# Minibinder mutations against a cyanobacterial phosphohistidine phosphatase

This site on a phosphohistidine phosphatase from Cyanophyceae mixes greasy and polar chemistry. A binder must cover a leucine-rich strand and a tryptophan while accommodating nearby lysines and backbone groups that would otherwise bond to water. All structures and outcomes here are computed, not measured, and real binding may differ.

Target sequence: MTKQAIMTQIYLIRHGIAVERNEDIKDETRPLTDKGRQKTTEIGQKLGEMGVKFDIILSSPLVRAWETAEILQKAKLSEKISEFAPLAPGGSLQAWVNWWLNSCYNKDEHSLALVGHQPDLGEWAELLIWGSSRDKITVKKAGIIGLTLPQTVTPIGQGELFLLTSPKWLL

Starting binder, 74 residues: LKIEVYPLSDDSNPVARELAEHVADKFLERVESGELDLESLTPDPISKAAADDGGPPKIYQDEDGDQVNLVIYR

Here is the predicted structure of the unmutated complex.
């Protein structure tokens, strides 16, 4: 008699604190501040201490998100990191769902990190949990929304929230 | 009135559950130290509606606007 509960853990992670917008730098190239890098490093170290591992880190291609993903990789949370354009601001959750359904990551128990931006990550979480966006879930920079997804071709509305935290409550 | 802070179910992924418990423990530390008044948390109305199946609200917001996923039993 075998119980079969194949679940994917996804960690929606907001990029760390970035330099403020200014005339000399395009928004997509704004890097993390020194404080943003330090805080993100602390988050990565804490996650590693808690036994967190990611089979892959997907990141928005914006510099501040990619730098966040690189710090998480340096913390040994994953051996694999990849740019994923739909995580850029305005990107589509459905594009991620299609990617996941066609990947190996929905066929066995896996953990994935998705590094992105607000309000998009809150919206993605709401769609996965409730099936609609409510503008209620927010996460601070370097904060985390954790969801468990069952193996399904229709993950919208099927997610279970297991974590919603900022660095204040994790560290 | 008694308030306890718990993560989600025993069937969850062990790492996910330990993370949730860690966040709950950090909250409890601040309540016990007096840094956080548990009554100052604002339960999210949508989370409260989802609790109609007999469970407590699951999302709270603190005074700084930081949201947290907690299960608080009375």
């Amino acid at each position: 008699m075998t119980k079969q509960a194949i679940m994917t853990q996804i960690y929606l992670i907001r990029h760390g604190i970035a330099v403020e917008r200014n005339e000399d730098i395009k928004d997509e190239t704004r890097p993390l501040t020194d404080k943003g890098r330090q805080k993100t490093t602390e988050i990565g170290q804490k996650l590693g201490e808690m036994g967190v591992k990611f089979d892959i880190i997907l990141s928005s291609p914006l510099v501040r998100a990619w730098e966040t993903a690189e710090i998480l990789q340096k913390a040994k949370l994953s051996e694999k990191i990849s740019e994923f354009a739909p995580l850029a601001p305005g990107g589509s959750l459905q594009a991620w769902v299609n990617w996941w359904l066609n990947s190996c990551y929905n066929k066995d128990e896996h953990s994935l990190a998705l590094v992105g931006h607000q309000p998009d990550l809150g919206e993605w979480a709401e769609l996965l949990i409730w099936g609609s966006s409510r503008d209620k879930i927010t996460v601070k920079k370097a904060g985390i929304i954790g969801l468990t997804l069952p193996q399904t071709v229709t993950p919208i509305g099927q997610g279970e929230l297991f974590l919603l935290t900022s660095p204040k409550w994790l560290l | 009135l008694k308030i306890e802070v718990y993560p989600l179910s025993d069937d969850s992924n062990p790492v996910a559950r330990e993370l949730a418990e860690h966040v709950a423990d950090k909250f409890l530390e601040r309540v016990e130290s007096g840094e956080l008044d548990l009554e100052s948390l604002t339960p999210d109305p949508i989370s409260k509606a989802a609790a109609d199946d007999g469970g407590p609200p699951k999302i709270y917001q603190d005074e700084d606007g930081d949201q947290v996923n907690l299960v608080i039993y009375r």

Each trial mutates the incumbent, the best binder so far. Mutations carry forward only when the variant replaces it.

## Trial 1: L19Q/N69F

Binder Leu19, in the helix, touches target Tyr11, Leu47, Met50 and Val52, while binder Asn69, in strand 4, pairs backbones with target Leu164. The model suggests that L19Q/N69F leaves affinity much lower. Gln19 reaches only target Met50 and Leu163, while Phe69 keeps the pairing. An amide in a greasy patch may be costly, though neither mutation is isolated.

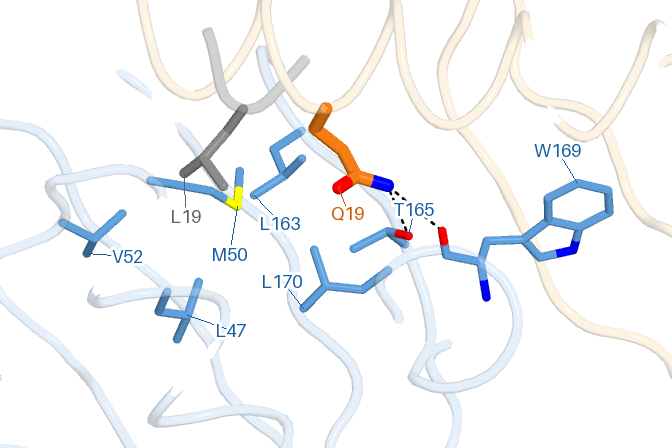
L19Q near target Leu47, Met50 and Leu163, with the old side chain gray, the new orange and target residues blue. Dashes in these pictures mark polar contacts in a single prediction; the description keeps to bonds found in a majority of the models.

## Trial 2: D44T/G65E/N69H

Binder Asp44 grazes target Lys136, Gly65 grazes target Thr138 and Lys140, and Asn69 lies along the target strand. The variant is expected to bind on par with the incumbent. Thr44 rests against target Lys136, Glu65 stays peripheral and His69 keeps the backbone pairing, so little seems to change.

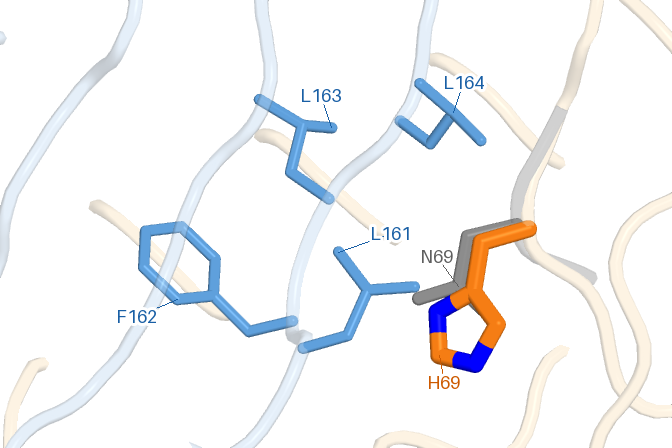
N69H beside target Leu161 through Leu164.

## Trial 3: S47E/A50K

Binder loop residues Ser47 and Ala50 make no lasting target contact. The predicted effect of S47E/A50K on binding is favorable, and the variant becomes the incumbent. Neither new residue holds the target either. Hydrogen bonds appear elsewhere, to target Gln9 and Lys168, but local contacts do not explain the gain.

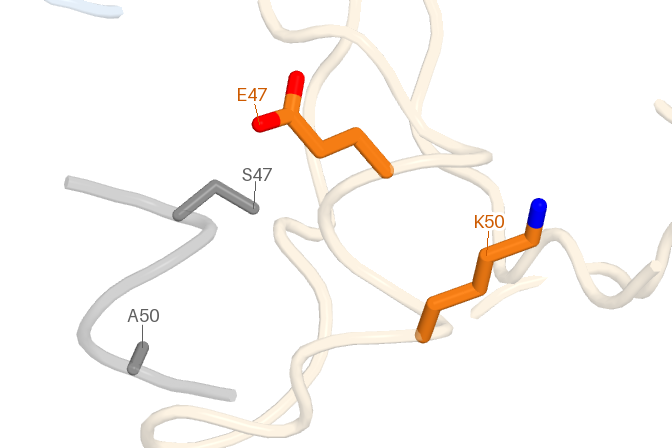
S47E/A50K, with the old binder laid onto the new pose and no target residue close enough to draw.

## Trial 4: R30F/D62K/V68I

Binder Arg30 bonds to the backbone of target Lys168, Asp62 forms a salt bridge with that lysine, and Val68 touches target Trp169. The model suggests that R30F/D62K/V68I leaves affinity far lower. All three positions still touch the tryptophan, but Phe30 lacks the hydrogen bond and Lys62 sits near target Lys168. Charge repulsion plausibly contributes.

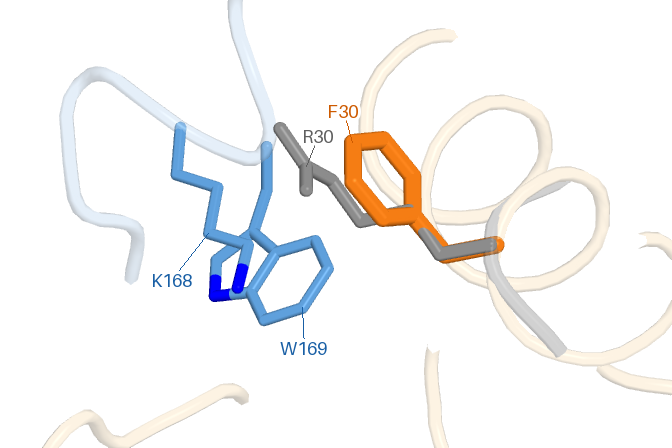
R30F beside target Lys168 and Trp169.

## Trial 5: Q67N/N69M

In binder strand 4, Gln67 bonds to the target backbone at Lys136 and Thr138, and Asn69 pairs with target Leu164. This variant is predicted to bind much more weakly than the incumbent. Met69 keeps the pairing, but Asn67 loses target Lys136 and Ile137, perhaps because the shorter amide cannot reach.

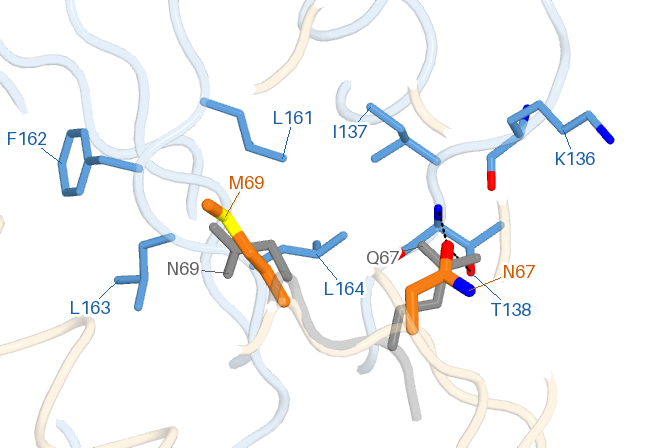
Q67N/N69M against target Lys136 through Thr138 and Leu161 through Leu164.

## Trial 6: S12E/K26R/A49Q

Binder Lys26 touches target Trp169 and bonds to the Leu171 backbone, while binder Ser12 and Ala49 lack steady partners. The computed call on binding is neutral. Arg26 lies against target Trp169 and Leu171, Gln49 bonds to the backbone of target Leu161, and Glu12 skims target Gln4. Lost backbone pairing at binder Asn69 may offset the gains.

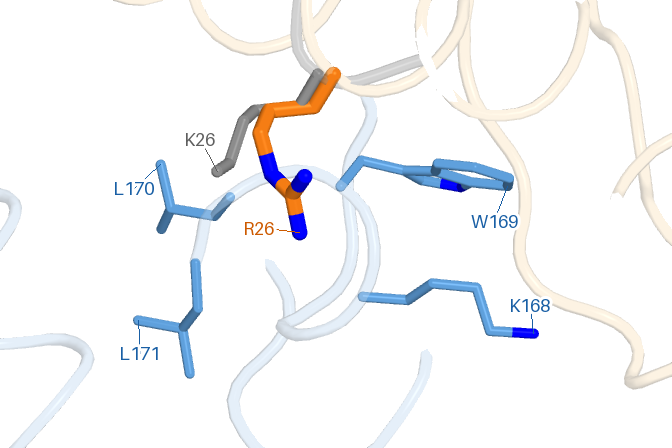
K26R near target Trp169 and Leu171.

## Trial 7: D11P/N13D/N69V

In a binder loop, Asp11 hydrogen-bonds to target Thr148, and Asn13 to target Gln9 and Glu109. Binder Asn69 pairs with target Leu164. The model suggests that these mutations lower affinity. Val69 preserves the pairing, but Pro11 and Asp13 give up the loop's hydrogen bonds, a possible cause.

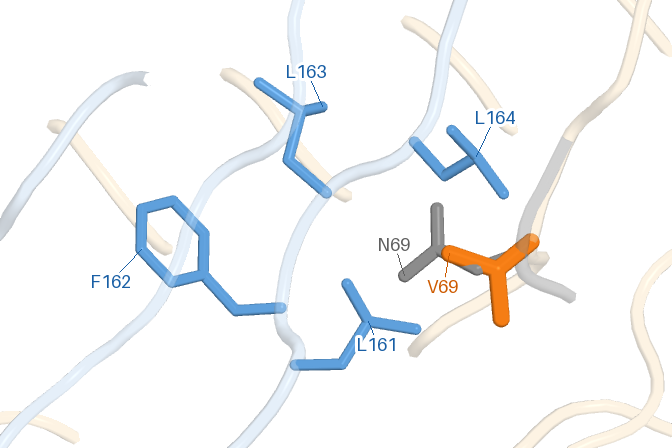
N69V beside target Leu161 through Leu164.

## Trial 8: F27H/D66E

Binder Phe27 touches target Trp169, while Asp66 bridges target Lys140 and Lys168 and hydrogen-bonds to Ser166. The variant is expected to bind far more weakly. His27 still meets the tryptophan, but Glu66 loses both salt bridges. Its extra methylene may misplace the charge, although F27H could also contribute.

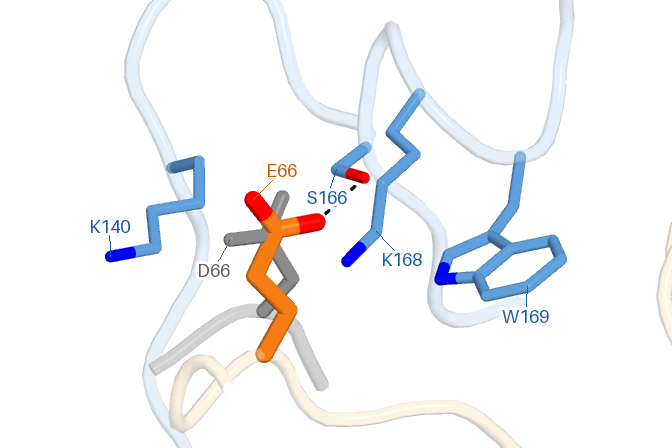
D66E among target Lys140, Ser166, Lys168 and Trp169.

## Trial 9: K26R/A49Q/N69A

Binder Lys26 contacts target Trp169 and Leu171, Ala49 has no steady partner, and Asn69 touches target Leu161 and Leu164. The predicted effect on binding is favorable, making this the incumbent. Arg26 and Gln49 bond to the target backbone at Leu171 and Leu161, respectively. Ala69 keeps the pairing that trial 6 loses, so alanine may help the strands meet, though that trial also differs by S12E.

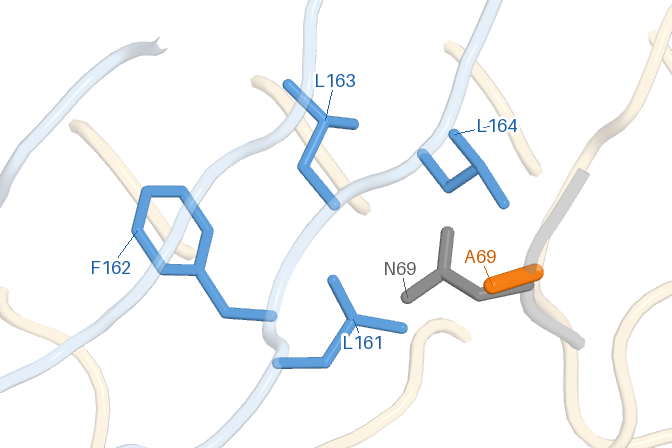
N69A beside target Leu161 through Leu164.

## Trial 10: R30Y/D44E/Q49A

Binder Arg30 and Gln49 bond to the target backbone, and Asp44 forms a salt bridge with target Lys136. The model suggests that affinity stays about where it was. Glu44 keeps the bridge, while Tyr30 and Ala49 drop the hydrogen bonds. Contact between Tyr30 and target Trp169 may compensate.

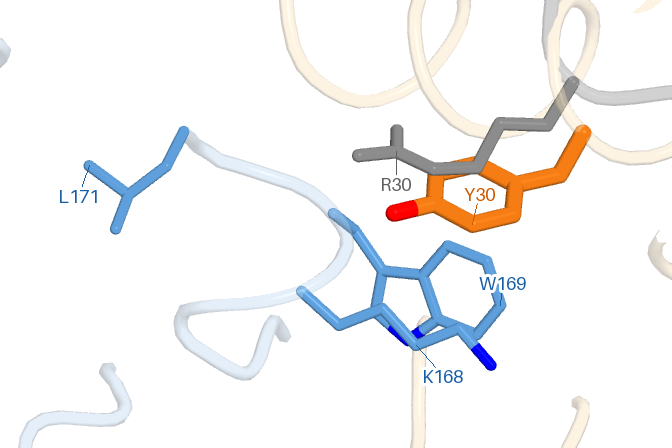
R30Y beside target Lys168, Trp169 and Leu171.

## Trial 11: R26V/Q49D/Q61F

Binder Arg26 holds target Leu171, Gln49 contacts target Glu160 and Leu161, and Gln61 brushes target Thr138. The variant is predicted to bind more weakly than the incumbent. Val26 touches only target Trp169, and Asp49 and Phe61 make no stable contact. Lost hydrogen bonds and an acid near target Glu160 are possible causes.

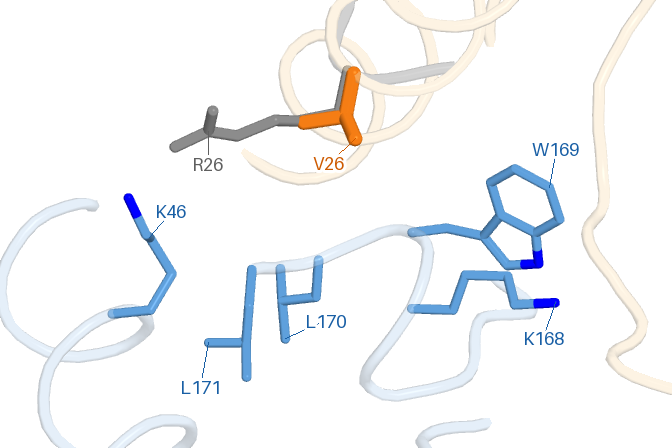
R26V near target Lys46, Trp169 and Leu171.

## Trial 12: A16M/D66P

Binder Ala16 rests on target Phe162, and Asp66 engages target Lys140, Ser166, Lys168 and Trp169. The computed call on binding is strongly unfavorable. Met16 adds target Gln9 and Thr148, but Pro66 loses all the aspartate's partners. Proline removes the charge and may distort the strand.

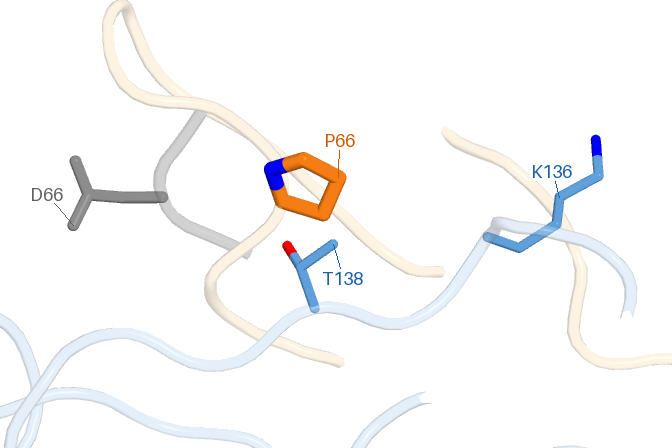
D66P near target Lys136 and Thr138, with the old binder laid onto the new pose.

## Trial 13: E47Q/D62E/Q67L

In this incumbent, binder Glu47 and Asp62 form salt bridges with target Arg134 and Lys168, respectively, and binder Gln67 bonds to the target backbone. The model suggests that the mutations leave affinity much lower. Glu62 keeps its bridge, Gln47 does not, and Leu67 touches target Ile137 and Leu164 without hydrogen bonds. Nonpolar contact apparently cannot replace the lost polar links.

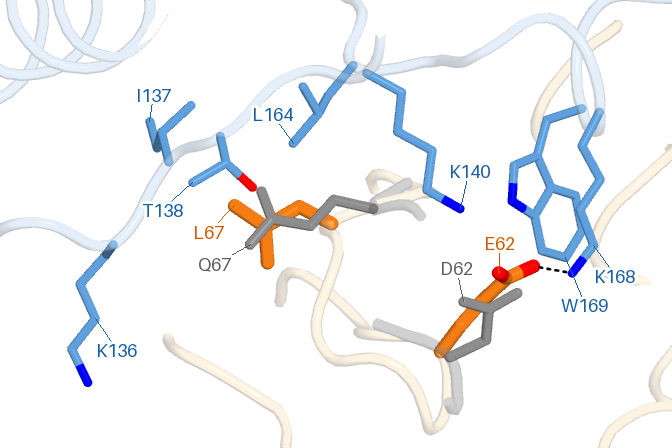
D62E/Q67L near target Ile137, Thr138, Leu164 and Lys168.

## Trial 14: A20G/F27S/A69D

Binder Ala20 grazes target Phe162 and Leu163, Phe27 touches target Trp169, and Ala69 pairs with target Leu164. The variant is expected to bind much more weakly. Gly20 loses contact and may loosen the helix, Ser27 offers the tryptophan less surface, and Asp69 puts charge among target leucines. Any of these could contribute.

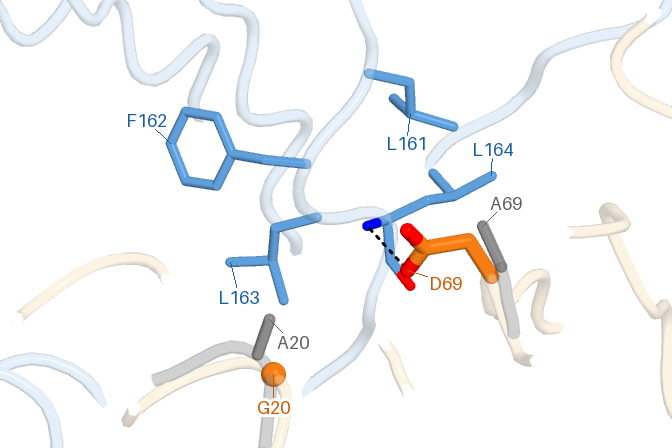
A20G/A69D beside target Leu161 through Leu164.

## Trial 15: S12E/D44T

Binder Ser12 skims target Thr148 and Phe162, and Asp44 bridges to target Lys136. The predicted effect on binding is neutral. Glu12 brushes target Ala5 and Met7, while Thr44 touches the lysine without a salt bridge, suggesting that this bridge is dispensable.

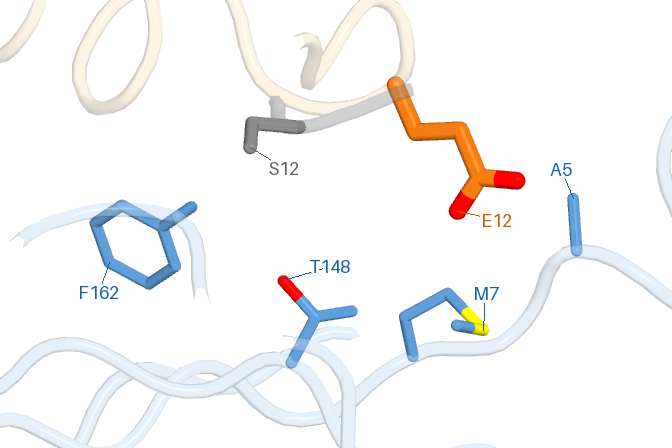
S12E near target Ala5, Met7, Thr148 and Phe162.

## Trial 16: L19F/I46P/D64P

Binder Leu19 sits against target Leu47 and Leu163, Ile46 grazes target Trp130 and Leu161, and Asp64 links target Lys140 and Lys168. The model suggests that affinity falls sharply. It cannot place this binder reliably, so contacts offer no explanation. Crowding by phenylalanine or strain from the prolines remains conjecture.

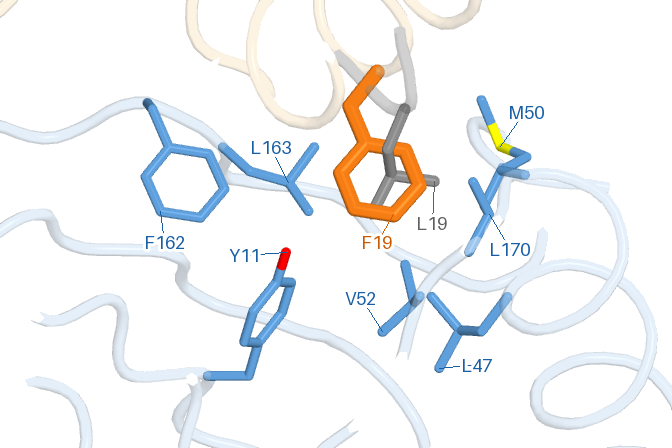
L19F with target Tyr11, Leu47, Met50 and Leu163.

## What this target wants from a binder

The best design carries S47E/A50K from trial 3 and K26R/A49Q/N69A from trial 9. It is predicted to bind better than the start, with a confidently modelled interface.

Final sequence: LKIEVYPLSDDSNPVARELAEHVADRFLERVESGELDLESLTPDPIEKQKADDGGPPKIYQDEDGDQVALVIYR

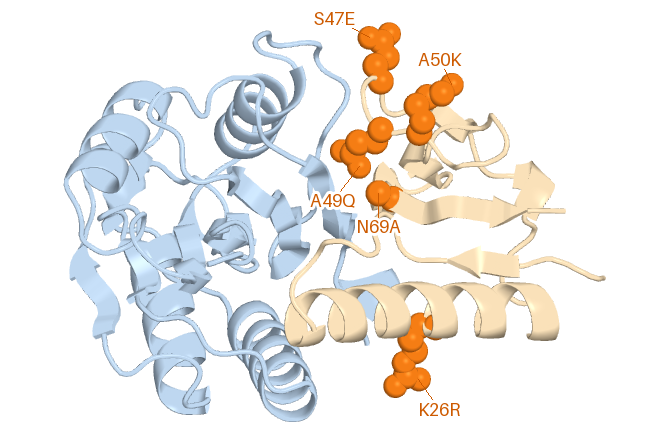
The final complex, with the target pale blue, the binder pale orange and side chains that differ from the start as orange spheres.

The predictions favor a nonpolar binder helix face, with Leu19, Val23 and Phe27 covering target Leu47, Leu163 and Trp169. Beside it, they favor binder acids at 62, 64 and 66 around target Lys168, particularly aspartate at 66, and a glutamine at 67 long enough to reach the target backbone. Binder position 69 pairs with target Leu164 through its backbone, and alanine suffices there. A long basic side chain at binder position 26 reaches the target's terminal Leu171, while binder positions 12 and 44 appear tolerant.

The predictions disfavor variants that put positive charge near target Lys168, make the greasy helix face polar, shorten binder Gln67 or remove its amide, or introduce proline among the acids. Every trial combines mutations, so these preferences for individual positions remain inferences.